# Tuning a nanobody against a nucleotidyltransferase domain

The starting design is a 119-residue nanobody that sits on its target mainly through CDR2 and CDR3. The target is a polymerase beta nucleotidyltransferase domain-containing protein from Pasteurellaceae, or possibly one domain of it.

Target: MDNFGLSIRATETIQNILKKYPEVEQAIIYGSRAKGNYREGSDIDLTLKGNHLTRSILSKIWLDLDDSNSPYLFDLSIYHELSNQDLVEHINRVGKLFYQRIT

Starting design: QVQLVESGGGMVQPGGSLRLSCAASGFTFSDKGMSWVRRAPGKGPEWVSYINKASNLILYADSVKGRFTISRDNAKNTLYLQMNSLKPEDTALYYCARGGRRRLPLAYWGQGTQVTVSS

Modelled complex:
Amino acid sequence: MDNFGLSIRATETIQNILKKYPEVEQAIIYGSRAKGNYREGSDIDLTLKGNHLTRSILSKIWLDLDDSNSPYLFDLSIYHELSNQDLVEHINRVGKLFYQRIT
Amino acid sequence: QVQLVESGGGMVQPGGSLRLSCAASGFTFSDKGMSWVRRAPGKGPEWVSYINKASNLILYADSVKGRFTISRDNAKNTLYLQMNSLKPEDTALYYCARGGRRRLPLAYWGQGTQVTVSS
């Protein structure tokens, strides 16, 4: 199972924060952690999917992640709001499911 | 070697405007979220604003919402802060930093640019 260079505790901390927000249907990890070429201290790049996601909700999630006891820096976005075509293609090519809401 | 060089500070009257710039080098600027942080005389650092690498998540401290606008130009490796309707309480040394608000002390890399708002 792919752990993206994260401990079980770090993964659970992030997923528990995402779970607080029912608007988050999925979280996709991309960038170096999804490709497997990360360094210690590499950012965690997450893009969120969900029809009811807003920038206000994204802001709350980012603040919770930033305030957590995680040693990592987070880059967070809403997938359907991305306008950079190169970024979208990267995510589609190398992105991996990090979190899925259980319904 | 990471370098962040802030500029654009100065002295203005209340209600005035300034635009700060931060020139970045020594890292892949376009891959990093960036913040502005300020330090008023005799006070600890206060996070001001954040912008993610795609410019589609932008956050402000409550004290500056509606008056300040963060932006970035990834082609020029430059971060900006447009400050409007300035107040005396905005007087501070302003720094740019890589990352979010929780890591303020570790993210300071420049000497800052002074903003002074007084009549």

Numbering is sequential along each chain, and residues are the binder's unless labelled as the target's. In CDR2, Tyr50, Leu57 and Leu59 gather around target Trp62, while Lys53 pairs with target Asp45. Lys32 in CDR1 pairs with target Asp43, and three CDR3 arginines lie along the target from Asp66 to Leu73. All structures and binding effects here are computed estimates, not measurements.

Each design modifies the incumbent, the best design so far.

## Design 1

Q: True or false: tyrosine in place of Lys53 boosts predicted affinity?

A: False; it falls. Lysine forms a salt bridge with target Asp45 and rests against target Tyr30 and Asp75. The variant cannot be placed reliably, but losing the charge pair is a plausible cause.

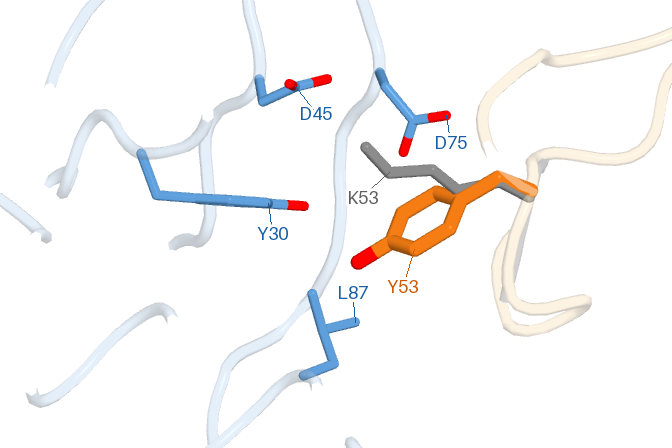
Tyrosine (orange) in place of Lys53 (gray), overlaid on the earlier pose, with target Tyr30, Asp45 and Asp75 in blue. The close-ups each come from a single predicted structure, whose polar contacts are dashed; a bond that most other predictions lack is treated as absent in the text.

## Design 2

Q: Do isoleucine in place of Arg101 and serine in place of Arg102 weaken or strengthen the grip?

A: They weaken the predicted grip. Arg101 pairs with target Asp67, and Arg102 hydrogen-bonds to target Ser68 and Asn69. Removing two positive charges beside an acidic patch may hurt, but the new pose is uncertain and neither mutation is isolated.

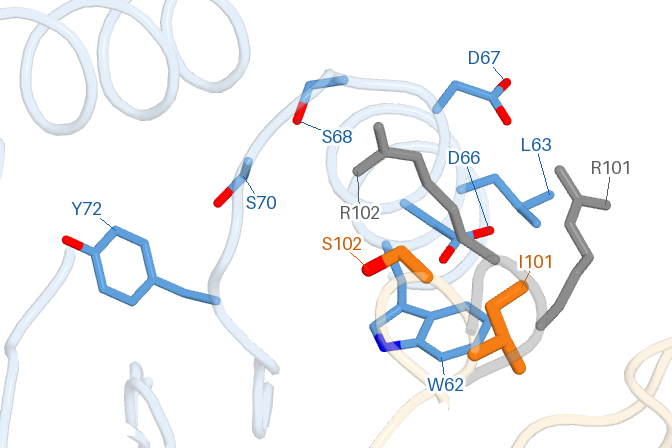
Isoleucine and serine in place of Arg101 and Arg102, near target Asp66, Asp67 and Ser68.

## Design 3

Q: With arginine in place of Lys32 and lysine in place of Gly100, would binding be weaker or stronger than the incumbent's?

A: Weaker, the prediction says. Lys32 pairs with target Asp43, while Gly100 only grazes target Trp62, Asp66 and Leu73. No dependable pose emerges, and the two effects cannot be separated here.

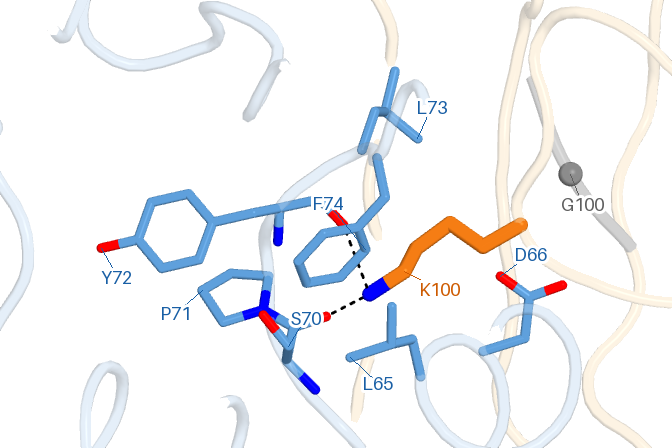
Lysine in place of Gly100, near target Asp66, Tyr72 and Leu73.

## Design 4

Q: Is phenylalanine in place of Arg102 affinity-enhancing, affinity-reducing or neutral?

A: Affinity-reducing, as modelled. Arginine hydrogen-bonds to target Asn69 and the backbone of target Ser68. A bulky nonpolar ring probably suits this polar loop poorly, though its placement is unresolved.

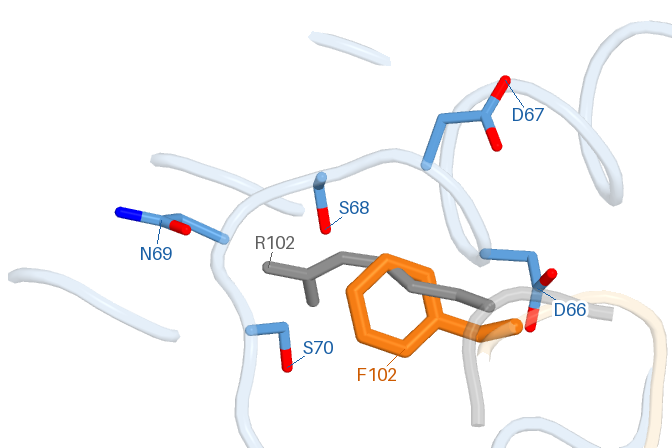
Phenylalanine in place of Arg102, overlaid on the earlier pose, near target Asp66, Ser68 and Asn69.

## Design 5

Q: Should phenylalanine in place of Tyr50 go forward into affinity maturation?

A: No; it undermines predicted binding. Tyr50 lies against target Trp62, as phenylalanine also could, so that contact does not explain the loss. The missing hydroxyl may matter, but there is no trustworthy pose to check.

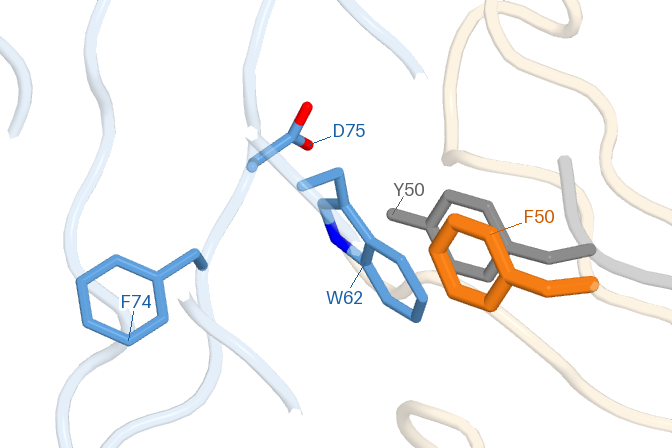
Phenylalanine in place of Tyr50, near target Trp62, Phe74 and Asp75.

## Design 6

Q: Do glutamine in place of Asn56 and serine in place of Arg102 make a weaker binder?

A: No, a stronger one is predicted, and both enter the incumbent. Asn56 hardly reaches the target. Glutamine, one carbon longer, lies against target Arg55, Ser77 and Ile78 and hydrogen-bonds to the last one's backbone. Serine trades arginine's bonds with target Ser68 and Asn69 for additional ones with target Asp66. Leu59 also gains contact with target Leu63. Either mutation, or both, could be responsible.

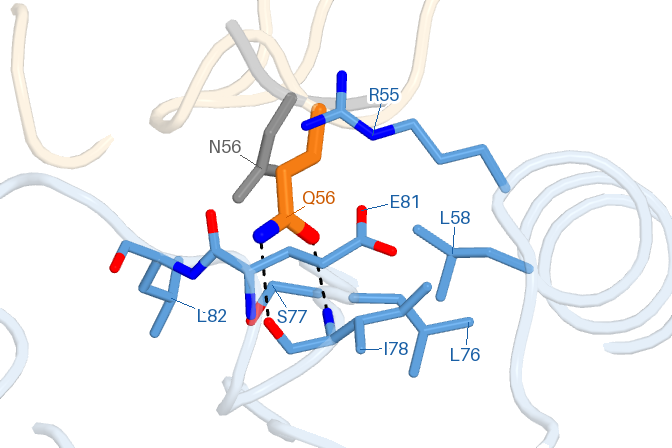
Glutamine in place of Asn56, near target Arg55, Ser77 and Ile78.

## Design 7

Q: True or false: isoleucine in place of Ala54 with phenylalanine in place of Leu57 raises predicted affinity?

A: False; it drops sharply. Ala54 skims target Leu82 and Leu87, and Leu57 nestles against target Leu58, Ser59 and Trp62. No reliable pose results. Either larger side chain might crowd the interface.

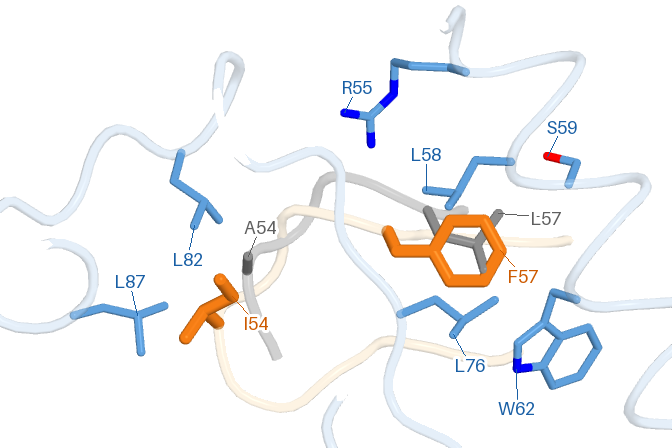
Isoleucine and phenylalanine in place of Ala54 and Leu57, near target Leu58, Trp62, Leu82 and Leu87.

## Design 8

Q: Does serine in place of Gln56 loosen or tighten the grip?

A: It loosens the modelled grip. Serine only brushes target Leu76 and Ser77, apparently too short to reproduce glutamine's packing and its bond to target Ile78. A new hydrogen bond from Asn52 to target Asp75 does not compensate.

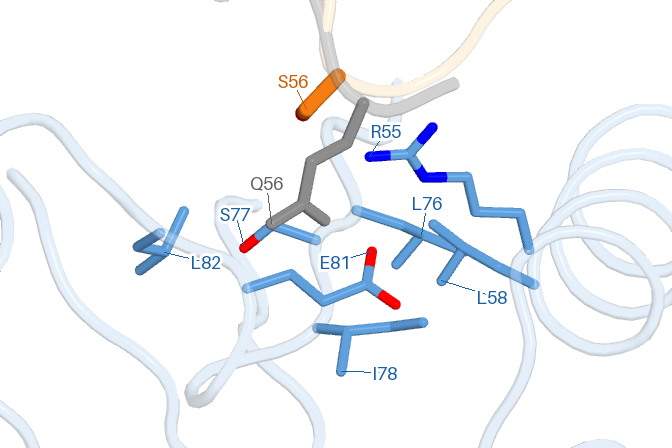
Serine in place of Gln56, near target Leu76, Ser77 and Ile78.

## Design 9

Q: Would lysine in place of Gly100, alone, make binding weaker or stronger?

A: Stronger, by prediction, and it joins the incumbent. Glycine grazes target Trp62 and Leu73, and lysine merely grazes target Asp66, but Arg98 gains a salt bridge with target Asp43. The benefit may be indirect or electrostatic. Design 3 also included Arg32 and had a different background, so a mutation from a losing pair can merit its own test.

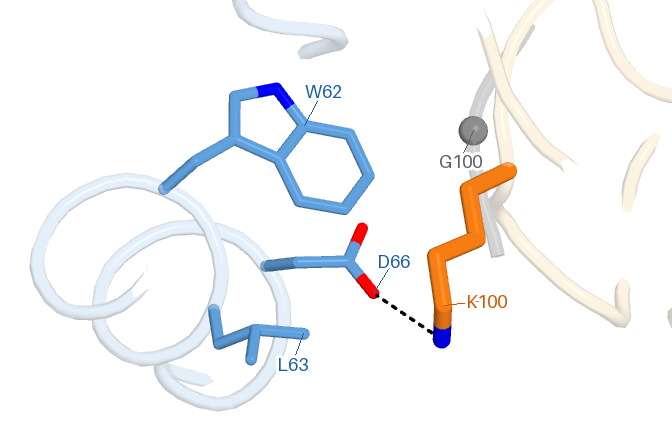
Lysine in place of Gly100, near target Trp62, Leu63 and Asp66.

## Design 10

Q: Does threonine in place of Gln56 count as affinity-enhancing, affinity-reducing or neutral?

A: Strongly affinity-reducing, as computed. Glutamine's packing and its hydrogen bonds with target Arg55 and Ile78 give way to faint contact, probably because threonine lacks the reach. Tyr50 and Asn52 gain bonds to target Phe74 and Asp75, respectively, without rescuing the design.

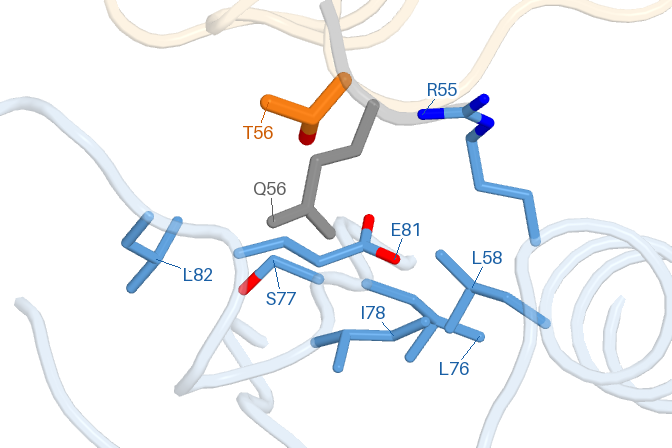
Threonine in place of Gln56, near target Arg55, Ser77 and Ile78.

## Design 11

Q: Does tyrosine in place of Arg101 belong in a maturation round?

A: No; predicted binding suffers badly. In the incumbent, Arg101 forms a salt bridge with target Asp66. The variant's pose is uncertain, but a neutral ring cannot supply that charge pairing.

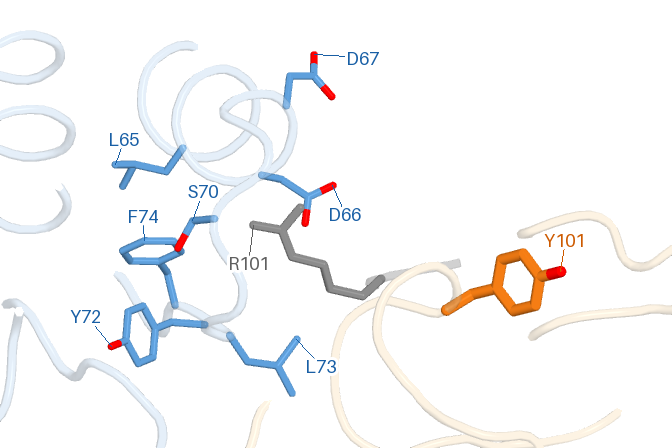
Tyrosine in place of Arg101, overlaid on the earlier pose, near target Asp66 and Asp67.

## Design 12

Q: Does glutamine in place of Leu57 make the nanobody a weaker binder?

A: Yes, much weaker in the prediction. Leucine presses against target Leu58, Ser59 and Trp62, a largely hydrophobic patch where burying an amide is probably costly. The variant finds no convincing pose.

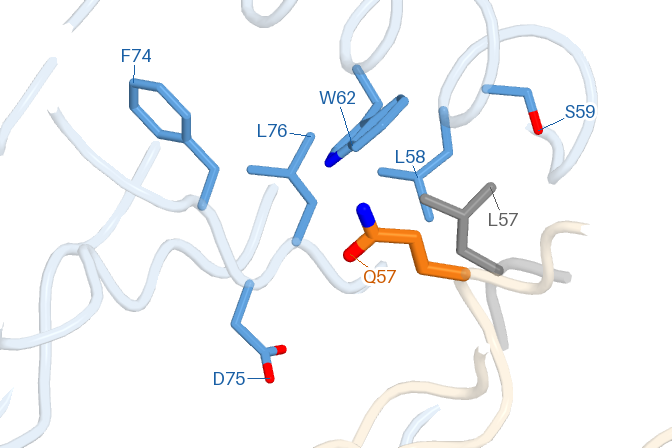
Glutamine in place of Leu57, near target Leu58, Ser59 and Trp62.

## Design 13

Q: True or false: glutamate in place of Gly99 with valine in place of Arg101 boosts computed affinity?

A: False; it falls steeply. Gly99 just brushes target Leu73, while Arg101 pairs with target Asp66. Together the mutations make CDR3 less positive beside an acidic surface. That is a plausible cause, though the pose and each mutation's share are unknown.

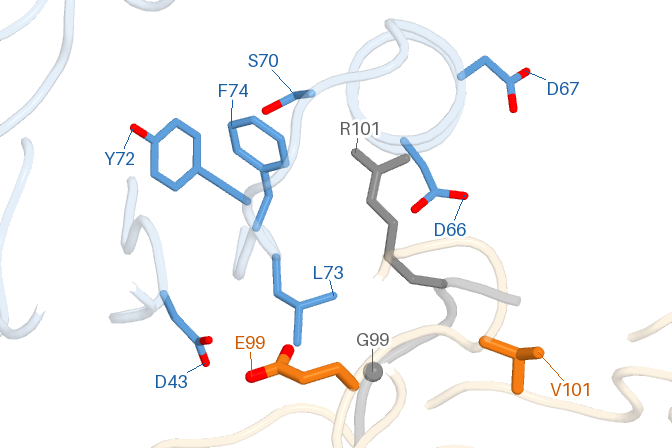
Glutamate and valine in place of Gly99 and Arg101, overlaid on the earlier pose, near target Asp43, Asp66 and Leu73.

## Design 14

Q: Does asparagine in place of Gly99 weaken or strengthen the hold on the target?

A: It greatly strengthens the predicted hold and enters the incumbent. Like glycine, asparagine scarcely meets target Leu73, so direct contact does not explain the gain. Neighbouring Lys100 gains hydrogen bonds to the backbones of target Asp66 and Tyr72, while Lys32 loses its salt bridge with target Asp43. Asparagine may favor a loop shape that positions Lys100 better.

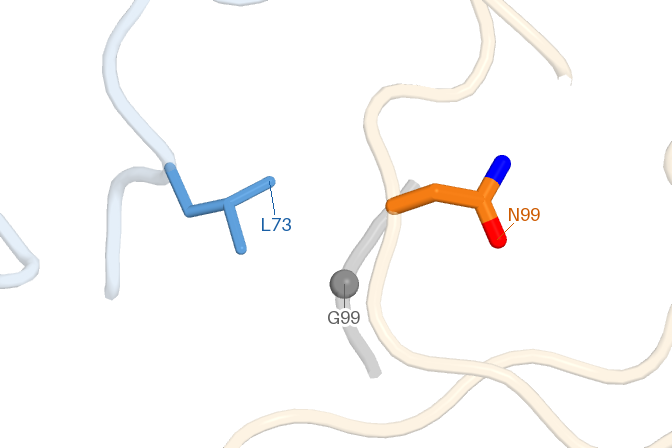
Asparagine in place of Gly99 beside target Leu73, with the old binder overlaid on the new pose.

## Design 15

Q: With proline in place of Leu57, would the design bind more weakly or more strongly than the incumbent?

A: Far more weakly, as predicted. No firm pose emerges. Proline probably cannot match leucine's reach to target Leu58, Ser59 and Trp62, and it may distort the CDR2 backbone.

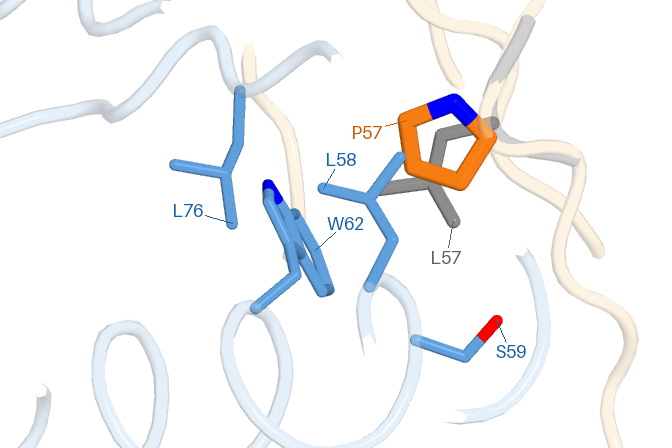
Proline in place of Leu57, overlaid on the earlier pose, near target Leu58, Ser59 and Trp62.

## Design 16

Q: How should threonine in place of Lys53 be classified: enhancing, reducing or neutral?

A: It greatly reduces predicted affinity. Threonine still touches and hydrogen-bonds to target Asp75, but the salt bridge with target Asp45 disappears. As with tyrosine, the lost charge is a likely cause. Lys32 regains target Asp43, but Leu59 loses its contact with target Ser59, and Lys100 its bond to target Tyr72.

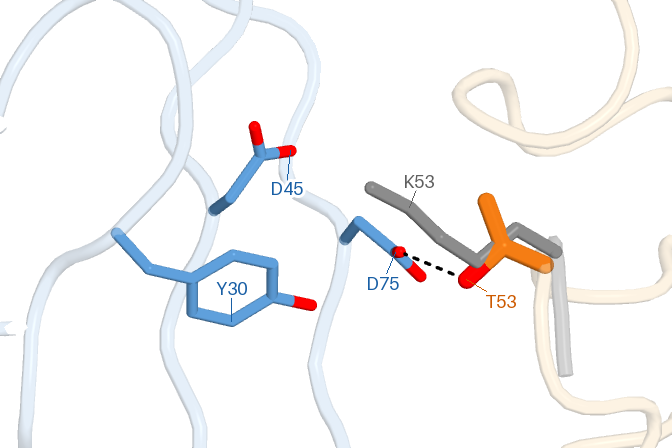
Threonine in place of Lys53, near target Tyr30, Asp45 and Asp75.

## Design 17

Q: With Asn99 present, should threonine in place of Gln56 go forward?

A: No; it again severely undermines modelled binding. Threonine only skims target Arg55, Leu76 and Ser77, giving up glutamine's packing and hydrogen bonds. Lys100 also loses its bond to target Tyr72.

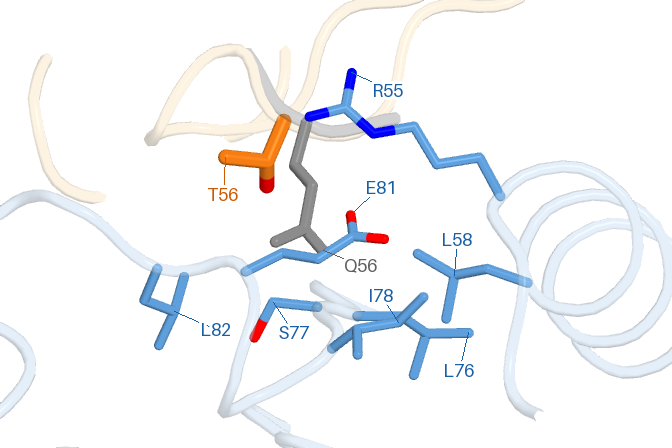
Threonine in place of Gln56, near target Arg55, Leu76 and Ser77.

## Design 18

Q: Does histidine in place of Gln56 give a weaker binder?

A: Yes, a much weaker one is predicted. The contacts do not readily explain it: histidine keeps glutamine's interactions, adds a hydrogen bond to target Arg55 and reaches target Glu81 and Leu82. Elsewhere, Lys53 gains contact with target Tyr30 and Leu59 loses target Leu63. More contacts need not mean a better design.

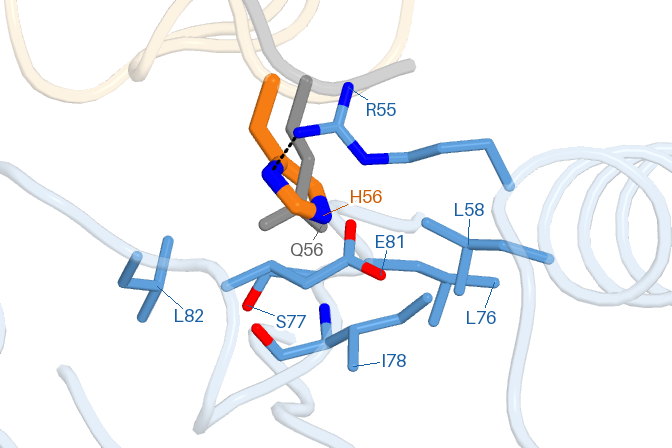
Histidine in place of Gln56, near target Arg55, Ile78, Glu81 and Leu82.

## Design 19

Q: True or false: serine in place of Gln56 raises this incumbent's predicted affinity?

A: False; it drops a long way. Serine again seems too short, forfeiting glutamine's packing and its bonds with target Arg55 and Ile78. New contact between Arg98 and target Leu73 does not offset the loss.

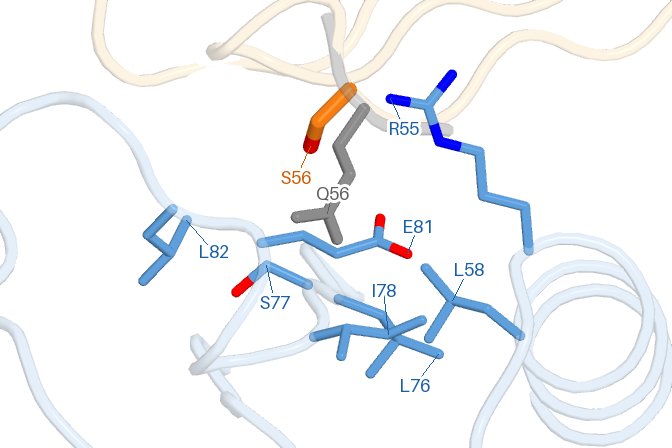
Serine in place of Gln56, near target Arg55, Ser77 and Ile78.

## What this target wants

The best overall is design 14, predicted to bind far better than the start, with a confidently modelled interface. It carries glutamine in place of Asn56, asparagine in place of Gly99, lysine in place of Gly100 and serine in place of Arg102.

Final design: QVQLVESGGGMVQPGGSLRLSCAASGFTFSDKGMSWVRRAPGKGPEWVSYINKASQLILYADSVKGRFTISRDNAKNTLYLQMNSLKPEDTALYYCARNKRSRLPLAYWGQGTQVTVSS

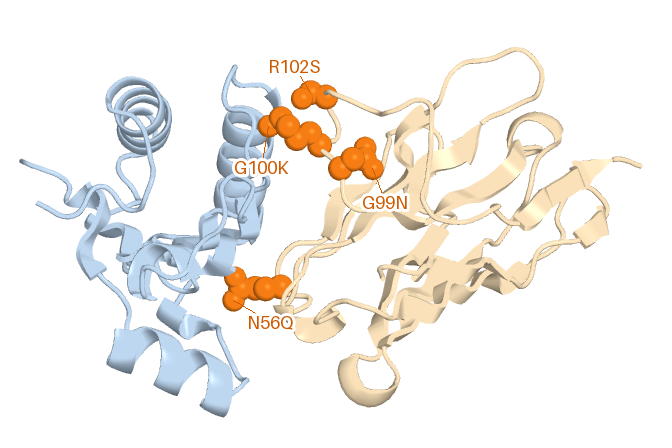
The final complex, with the target pale blue, the binder pale orange and the side chains changed from the start as orange spheres.

In CDR2, the predictions favor a hydrophobic cluster of Tyr50, Leu57 and Leu59 around target Trp62, with Tyr50 also bonding to the backbone of target Phe74. Beside it they favor a positive Lys53 for target Asp45, and the amides of Asn52 and Gln56 for the backbones of target Leu76 and Ile78.

In CDR3, they favor positive side chains facing the target's aspartates. In the final model, Arg98 pairs with target Asp43, Lys100 with target Asp66, and Arg101 with target Asp66 and Asp67. Small, polar Ser102 also bonds to target Asp66, while Asn99 seems to help indirectly.

The predictions argue against removing the charge at binder position 53 or 101, dropping the hydroxyl at 50, putting glutamine or proline at 57 or phenylalanine at 102, and exchanging Gln56 for serine, threonine or histidine.